Researcher: The target is a Bacillota protein containing a tRNA nuclease CdiA C-terminal domain. Its sequence, possibly just one domain, is: MTGSLEGLTAAEKTVINDLTTVGKNVEIIPKTTATKTPDFLVNGVKTELKSLENPNLNTAITRIQKGFKQGAEVVIIDARQAGLTAEQASQVLTRASGTYEGKLLPGKVEIWTVEGIIKG

The starting nanobody is: EVQLVESGGGVVQPGGSLRLSCAASGFTIKFLYMYWYRQAAGIERELIASISVAGGIKYVDSVKGRFTISRDNSENTMYLQMNSLRAEDTGLYYCASDNPRSPVWWSEDDYYWGQGTLVTVSS

Predicted complex (target, then binder):
Amino acid sequence: MTGSLEGLTAAEKTVINDLTTVGKNVEIIPKTTATKTPDFLVNGVKTELKSLENPNLNTAITRIQKGFKQGAEVVIIDARQAGLTAEQASQVLTRASGTYEGKLLPGKVEIWTVEGIIKG
Amino acid sequence: EVQLVESGGGVVQPGGSLRLSCAASGFTIKFLYMYWYRQAAGIERELIASISVAGGIKYVDSVKGRFTISRDNSENTMYLQMNSLRAEDTGLYYCASDNPRSPVWWSEDDYYWGQGTLVTVSS
């Protein structure tokens, strides 16, 4: 892991720690006046890291859309604390995909649930 | 135990058709990206088709219009319908899936893989 944890939420730090624990290299790129949030590189890939507080499917869908609009290649949603089920995560991916041409997300999505990681 | 098992391979003449199946056990494919790869002799495996969780489909140009990927989540099975087969389609066909236990999916090494089914197209 490189870069500064300063200014990151506890939820962001948790995701970063879990990624580094499994051997991924996380680089934190501080926000600028042109970007509103810090960027993250996971093994060199621009990755959006988000957490859900509640099992709100629309919030998760919006986070996915915003991450790709901001240029992320991978969006990770940590939904373990929100109690999102694997079925709900699948519905998030299906509905988010439906907002893009061909039902194809423009990048990769991981939704982390206590039941496992659901990938889109 | 996690397993993907391909079936439906065989010998056909050019212009013929085959339907491949990929049956999963020990896990559900409902929540997973699924893939078909093929490997010709002496060549690296190549991705030829994929189907997303939401049903989004991609093909490589060489099979587009001739091959159709589909899945049946209730049967926990993915299919590849191969029409208008050509000699260059000869090879070992593998199904693969994302690994739901890996938090990062940039590497094919992390996929679940089948053992493959042989397709031979010869006159």

What does the site look like?

Modeller: It combines target strands, including I117 to G120, with helical residues such as V22, E87 and S90 and a loop bearing L104. Numbering is sequential along each chain, not by an antibody scheme. However plausible they seem, all the structures and binding effects here are computed, not measured.

Researcher: What does G to P at position 56, in the binder's CDR2, do?

Modeller: The starting design has no reliable placement on the target, so G56 has no assignable contacts. The substitution ranks worse and is dropped. Proline may restrict the loop unfavorably, but the placement remains uncertain.

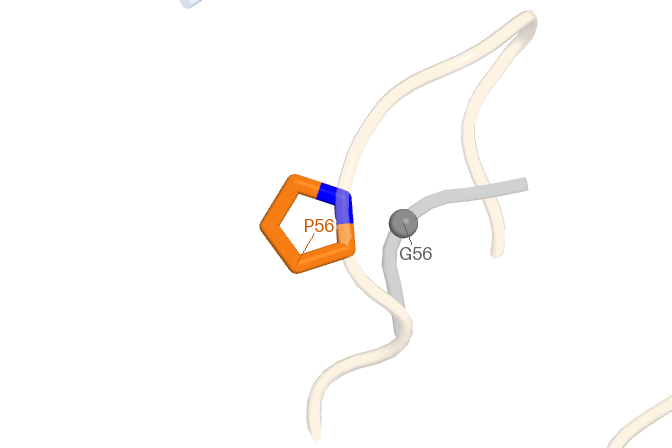
G to P at position 56, with the old binder laid onto the new pose, the old side chain gray, the new orange, and no target residue (blue in close-ups) near enough to draw. Throughout, dashed lines are the polar contacts of just the one model drawn; the text follows the consensus of the predictions, so the two can differ.

Researcher: And S to D at position 107, in CDR3?

Modeller: S107 has no known partners either. The rank is essentially unchanged, so the parent, meaning the best design so far, stays. The added charge does not settle the pose.

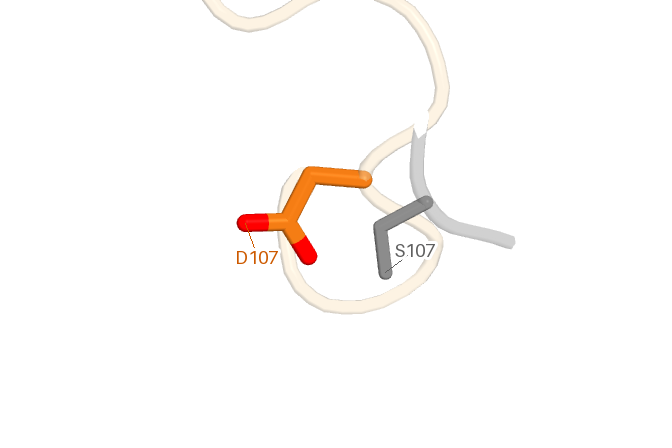
S to D at position 107, with no target residue close enough to draw.

Researcher: What about I to T at position 57, in CDR2?

Modeller: I57's contacts are undefined. Threonine is predicted to be harmful and is discarded. With no dependable pose, the reason is unclear.

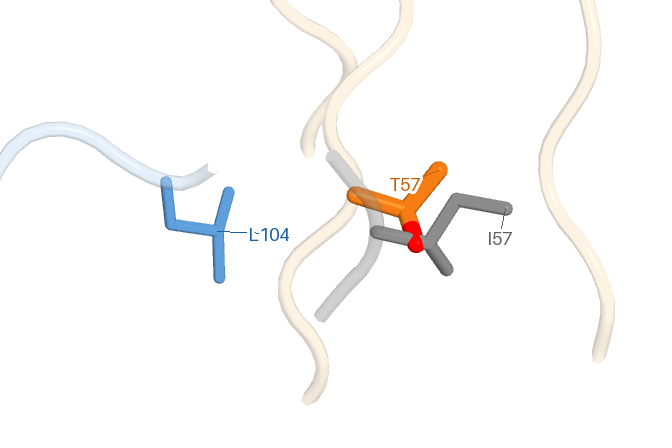
I to T at position 57, with target L104.

Researcher: How does Y to H at position 33, in CDR1, fare?

Modeller: Y33 cannot be placed against the target. Histidine ranks about level and is not kept. The smaller ring leaves the docking unresolved.

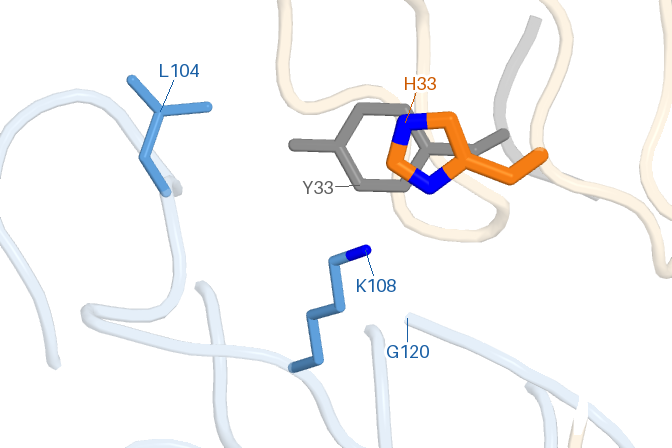
Y to H at position 33, with target L104, K108 and G120.

Researcher: And K to L at position 58, in CDR2?

Modeller: K58 has no established partner in this parent. The trial ranks worse, so lysine stays. The variant's placement is too doubtful to explain why.

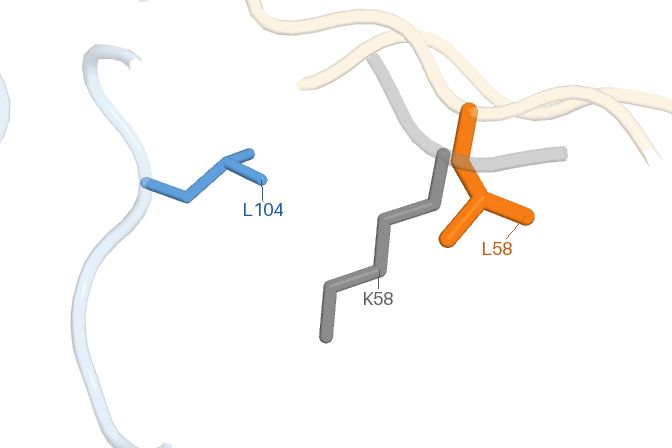
K to L at position 58, with target L104.

Researcher: What comes of F to M at position 31, in CDR1?

Modeller: What F31 touches is uncertain. Methionine is predicted to be harmful and is set aside. Losing the ring may matter, though no trustworthy contacts show it.

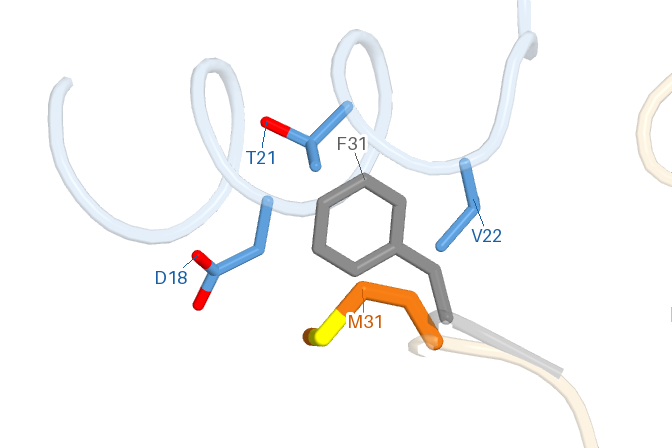
F to M at position 31, with the old binder laid onto the new pose and target D18, T21 and V22.

Researcher: What about P to M at position 100, in CDR3?

Modeller: P100 has no assignable contacts. This design ranks far better and becomes the parent. It has a defined pose, with M100 resting against target G116 and I118 and forming a backbone-to-backbone hydrogen bond with target I117. Proline lacks an amide hydrogen and constrains the chain, so replacing it plausibly lets CDR3 pair with the target strand, while methionine adds nonpolar contact.

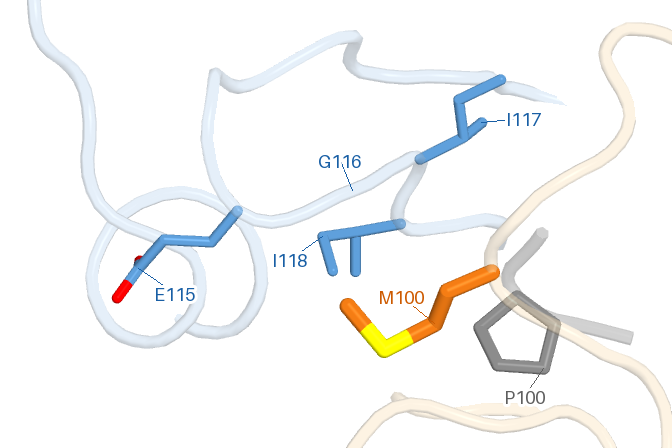
P to M at position 100, with target E115, G116, I117 and I118.

Researcher: On that parent, what does S to R at position 52, in CDR2, do?

Modeller: S52 makes no consistent target contact. Arginine ranks worse and is dropped. It hydrogen-bonds to the backbone of target L105 and G107, while binder Y33 bonds to the target's G120 backbone and binder V53 meets target K119. However, binder K58 loses target L104, and binder M100 loses target I118. Accommodating the long side chain may shift the binder away from more valuable packing.

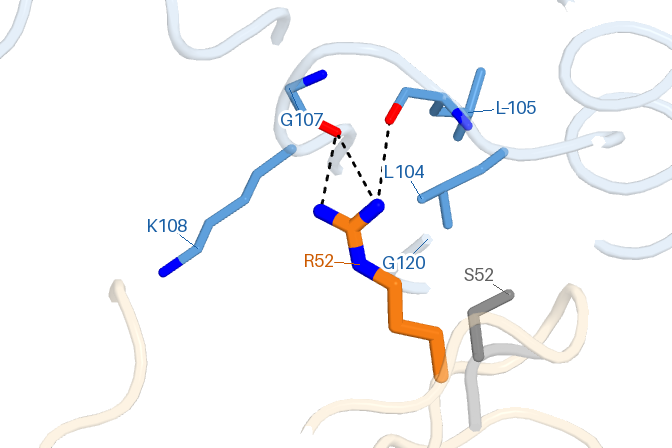
S to R at position 52, with target L104, L105, G107, K108 and G120.

Researcher: And G to K at position 56?

Modeller: G56 only grazes target K103 and L104. Lysine is predicted to be very harmful, so glycine stays. K56 does lie against L104, but since proline also fares poorly here, the loop may need glycine's backbone freedom.

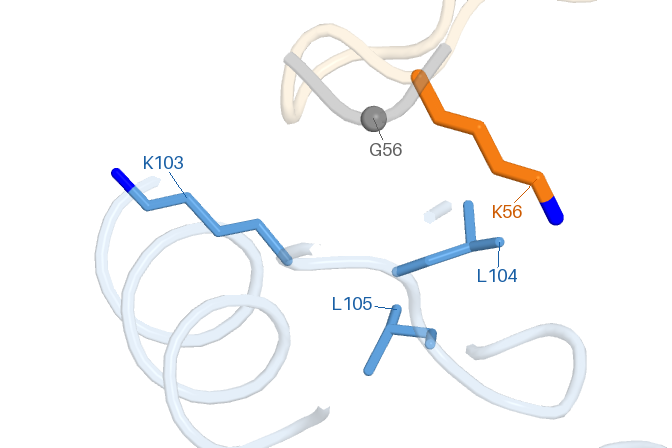
G to K at position 56, with target K103, L104 and L105.

Researcher: How about F to Y at position 31?

Modeller: F31 sits against target A86, E87, S90 and I118. Tyrosine is predicted to be harmless, with no clear gain, and is not adopted. It preserves those contacts and adds a hydrogen bond to E87, which may merely repay the cost of taking those polar groups out of water.

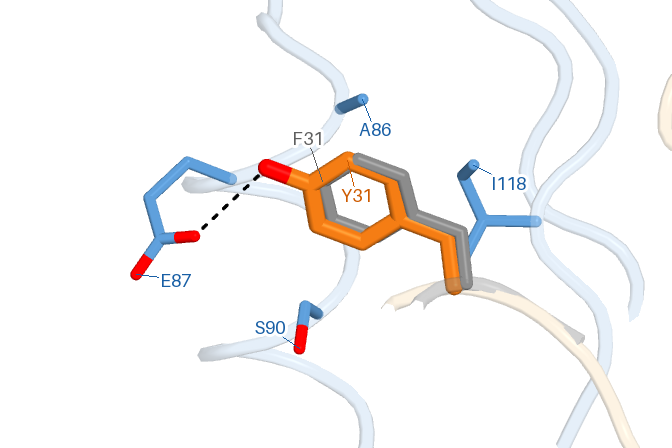
F to Y at position 31, with target A86, E87, S90 and I118.

Researcher: What if F to Y at position 31 comes with V to T at position 104, in CDR3?

Modeller: F31 has the same partners, and the backbone of binder V104 hydrogen-bonds to target E110. The pair ranks better, and both substitutions enter the parent. Y31 again bonds to target E87. T104 keeps the E110 bond, contacts target K24 and adds a backbone hydrogen bond to target K119. Threonine has valine's shape with a hydroxyl, which may suit these charged neighbors. Since tyrosine alone changes little, the gain seems to need threonine, though the two may cooperate.

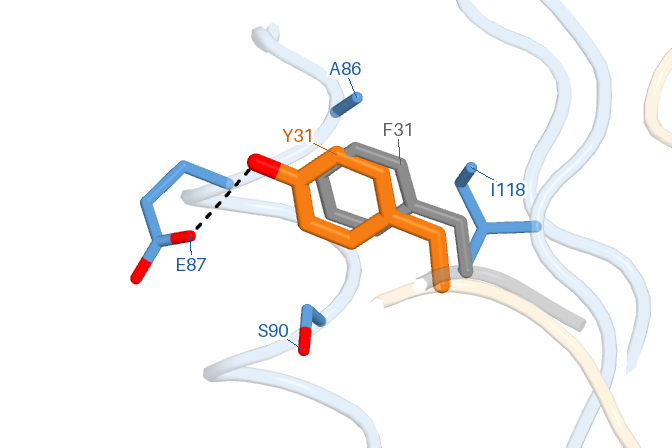
F to Y at position 31 in the paired substitution, with target A86, E87, S90 and I118.

Researcher: And Y to R at position 31 with S to V at position 102, in CDR3?

Modeller: Y31 lies against the target's helix and I118, bonding to E87, while the S102 backbone bonds to target K119. The combination ranks far worse and is discarded. The binder no longer has a reliable placement. Losing the aromatic ring is a plausible cause, but valine's share cannot be separated.

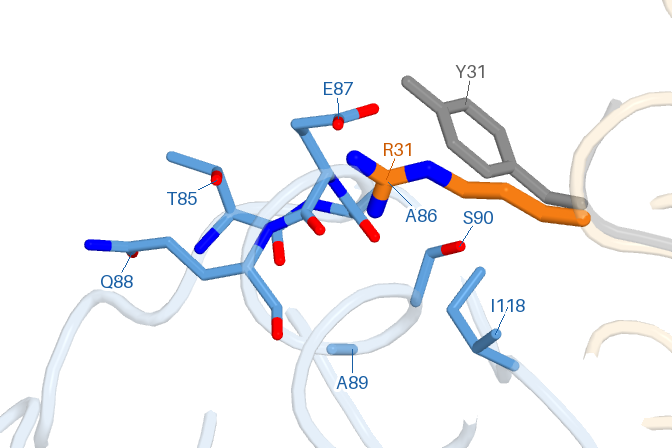
Y to R at position 31, with the variant laid onto the earlier design's pose and target residues including A86, E87, S90 and I118.

Researcher: What does M to L at position 100 do?

Modeller: M100 contacts target G116 and I118 and pairs with the I117 backbone. Leucine is predicted to be very harmful, and methionine remains. L100 keeps only the I118 contact. Its branched side chain may fit too awkwardly for the backbones to pair, so merely removing proline appears insufficient.

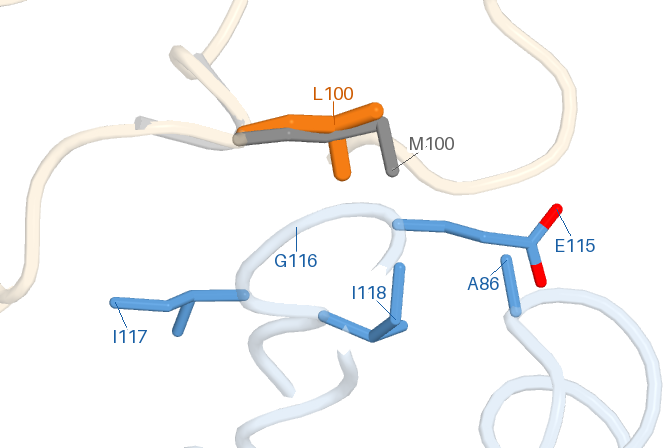
M to L at position 100, with target A86 and E115 through I118.

Researcher: How does V to N at position 53, in CDR2, fare?

Modeller: V53 leans on target S90. The trial ranks far worse, so valine stays. N53 hydrogen-bonds to the backbone of target K119 instead. That bond probably fails to compensate for putting a polar amide where a nonpolar group fits.

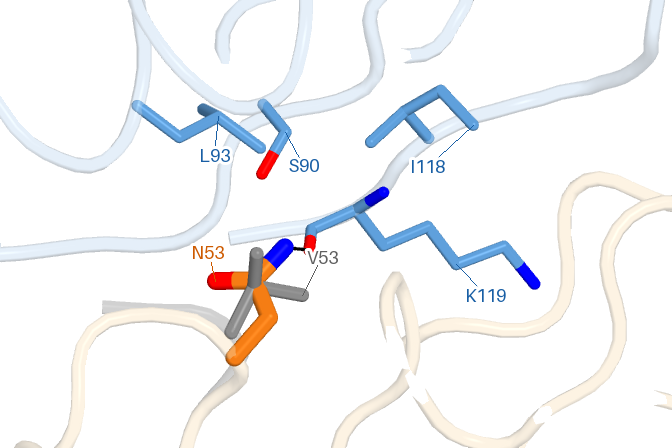
V to N at position 53, with target S90, L93, I118 and K119.

Researcher: What about I to L at position 57 with S to L at position 102?

Modeller: I57 just brushes target L104, and S102 has its backbone bond to target K119. The rank hardly moves, and neither substitution is kept. Both contacts persist, perhaps because one is marginal and the other needs no particular side chain.

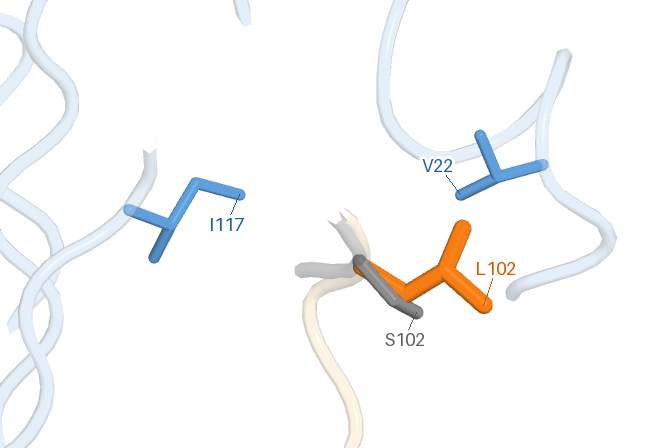
S to L at position 102, with target V22 and I117.

Researcher: And S to R at position 52 on the current parent?

Modeller: Here S52 lightly touches target K103. Arginine ranks far worse and is rejected. It only skims target L105, G107 and G120. Binder Y33 gains a bond to the G120 backbone, but binder A54 and K58 lose their packing against target T94 and L104, respectively. Again, bulk here seems to displace useful contacts.

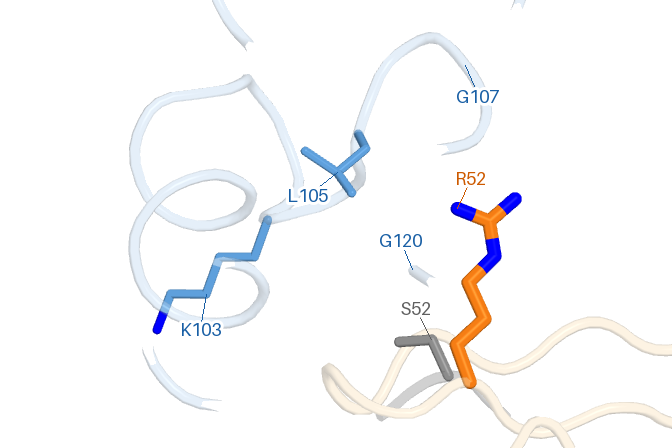
S to R at position 52, with target K103, L105, G107 and G120.

Researcher: What does L to S at position 32, in CDR1, do?

Modeller: L32 has no lasting contact with the target. Serine is predicted to be helpful and is carried forward. It has no steady partner either, but binder V53 gains target L93 and binder W106 gains target K108 and K119, while binder W105 loses target E110. The effect looks indirect, with a smaller residue perhaps letting neighboring loops settle differently.

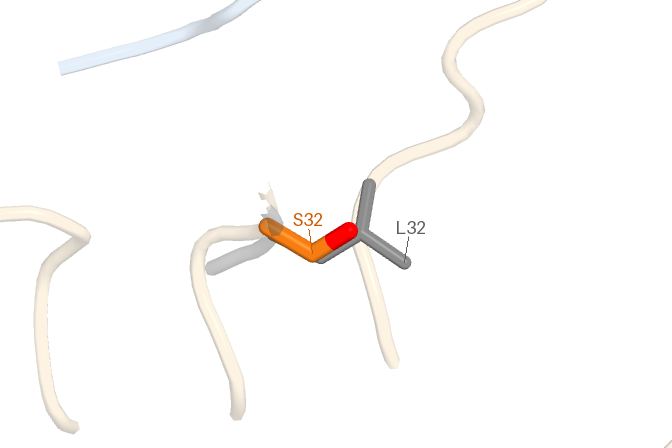
L to S at position 32, with no target residue close enough to draw.

Researcher: Which design is best overall?

Modeller: The one carrying Y31, S32, M100 and T104. It ranks far better than the start, and its predicted interface is moderately confident. Its sequence is: EVQLVESGGGVVQPGGSLRLSCAASGFTIKYSYMYWYRQAAGIERELIASISVAGGIKYVDSVKGRFTISRDNSENTMYLQMNSLRAEDTGLYYCASDNMRSPTWWSEDDYYWGQGTLVTVSS

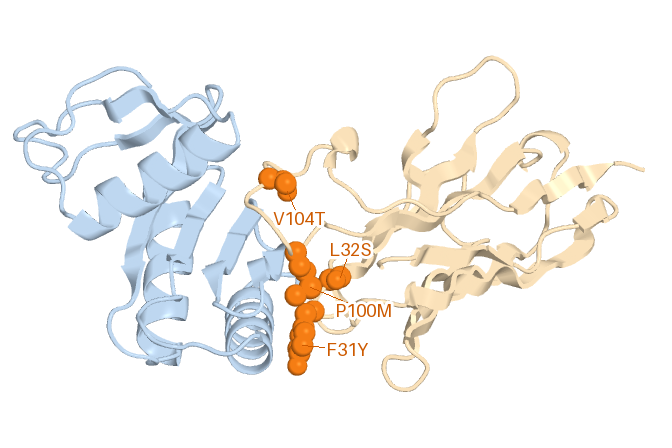
The whole final complex, with the target pale blue, the binder pale orange and side chains that differ from the start as orange spheres.

Researcher: So what does this target want from a binder?

Modeller: The predictions favor a CDR3 that follows the target's terminal strand. Flexible, unbranched M100 pairs with the target's I117 backbone and covers I118, while binder D98 and the N99 backbone engage target K119. Rings extend that surface, although no trial varies them: binder P103 meets target V22, W112 and I117, binder W105 meets target K24, V42 and V74, and binder W106 meets target K108, K119 and G120.

At the target's helix, they favor an aromatic residue at binder position 31, with neighboring K30 forming a salt bridge to target E87. Small nonpolar residues suit binder positions 53 and 54, against target S90, L93 and T94. Binder Y33 and K58 add packing against target G120 and L104, respectively. Serine is favored at binder position 32, as is threonine at 104 alongside Y31, though neither is among the final design's main contacts.

In the binder, the predictions argue against proline or leucine at 100, arginine at 52, asparagine at 53, replacing G56 and probably losing the ring at 31. Threonine at 57 and leucine at 58 also rank worse, though only in designs with uncertain poses. A new hydrogen bond is not expected to improve binding here when it costs existing packing.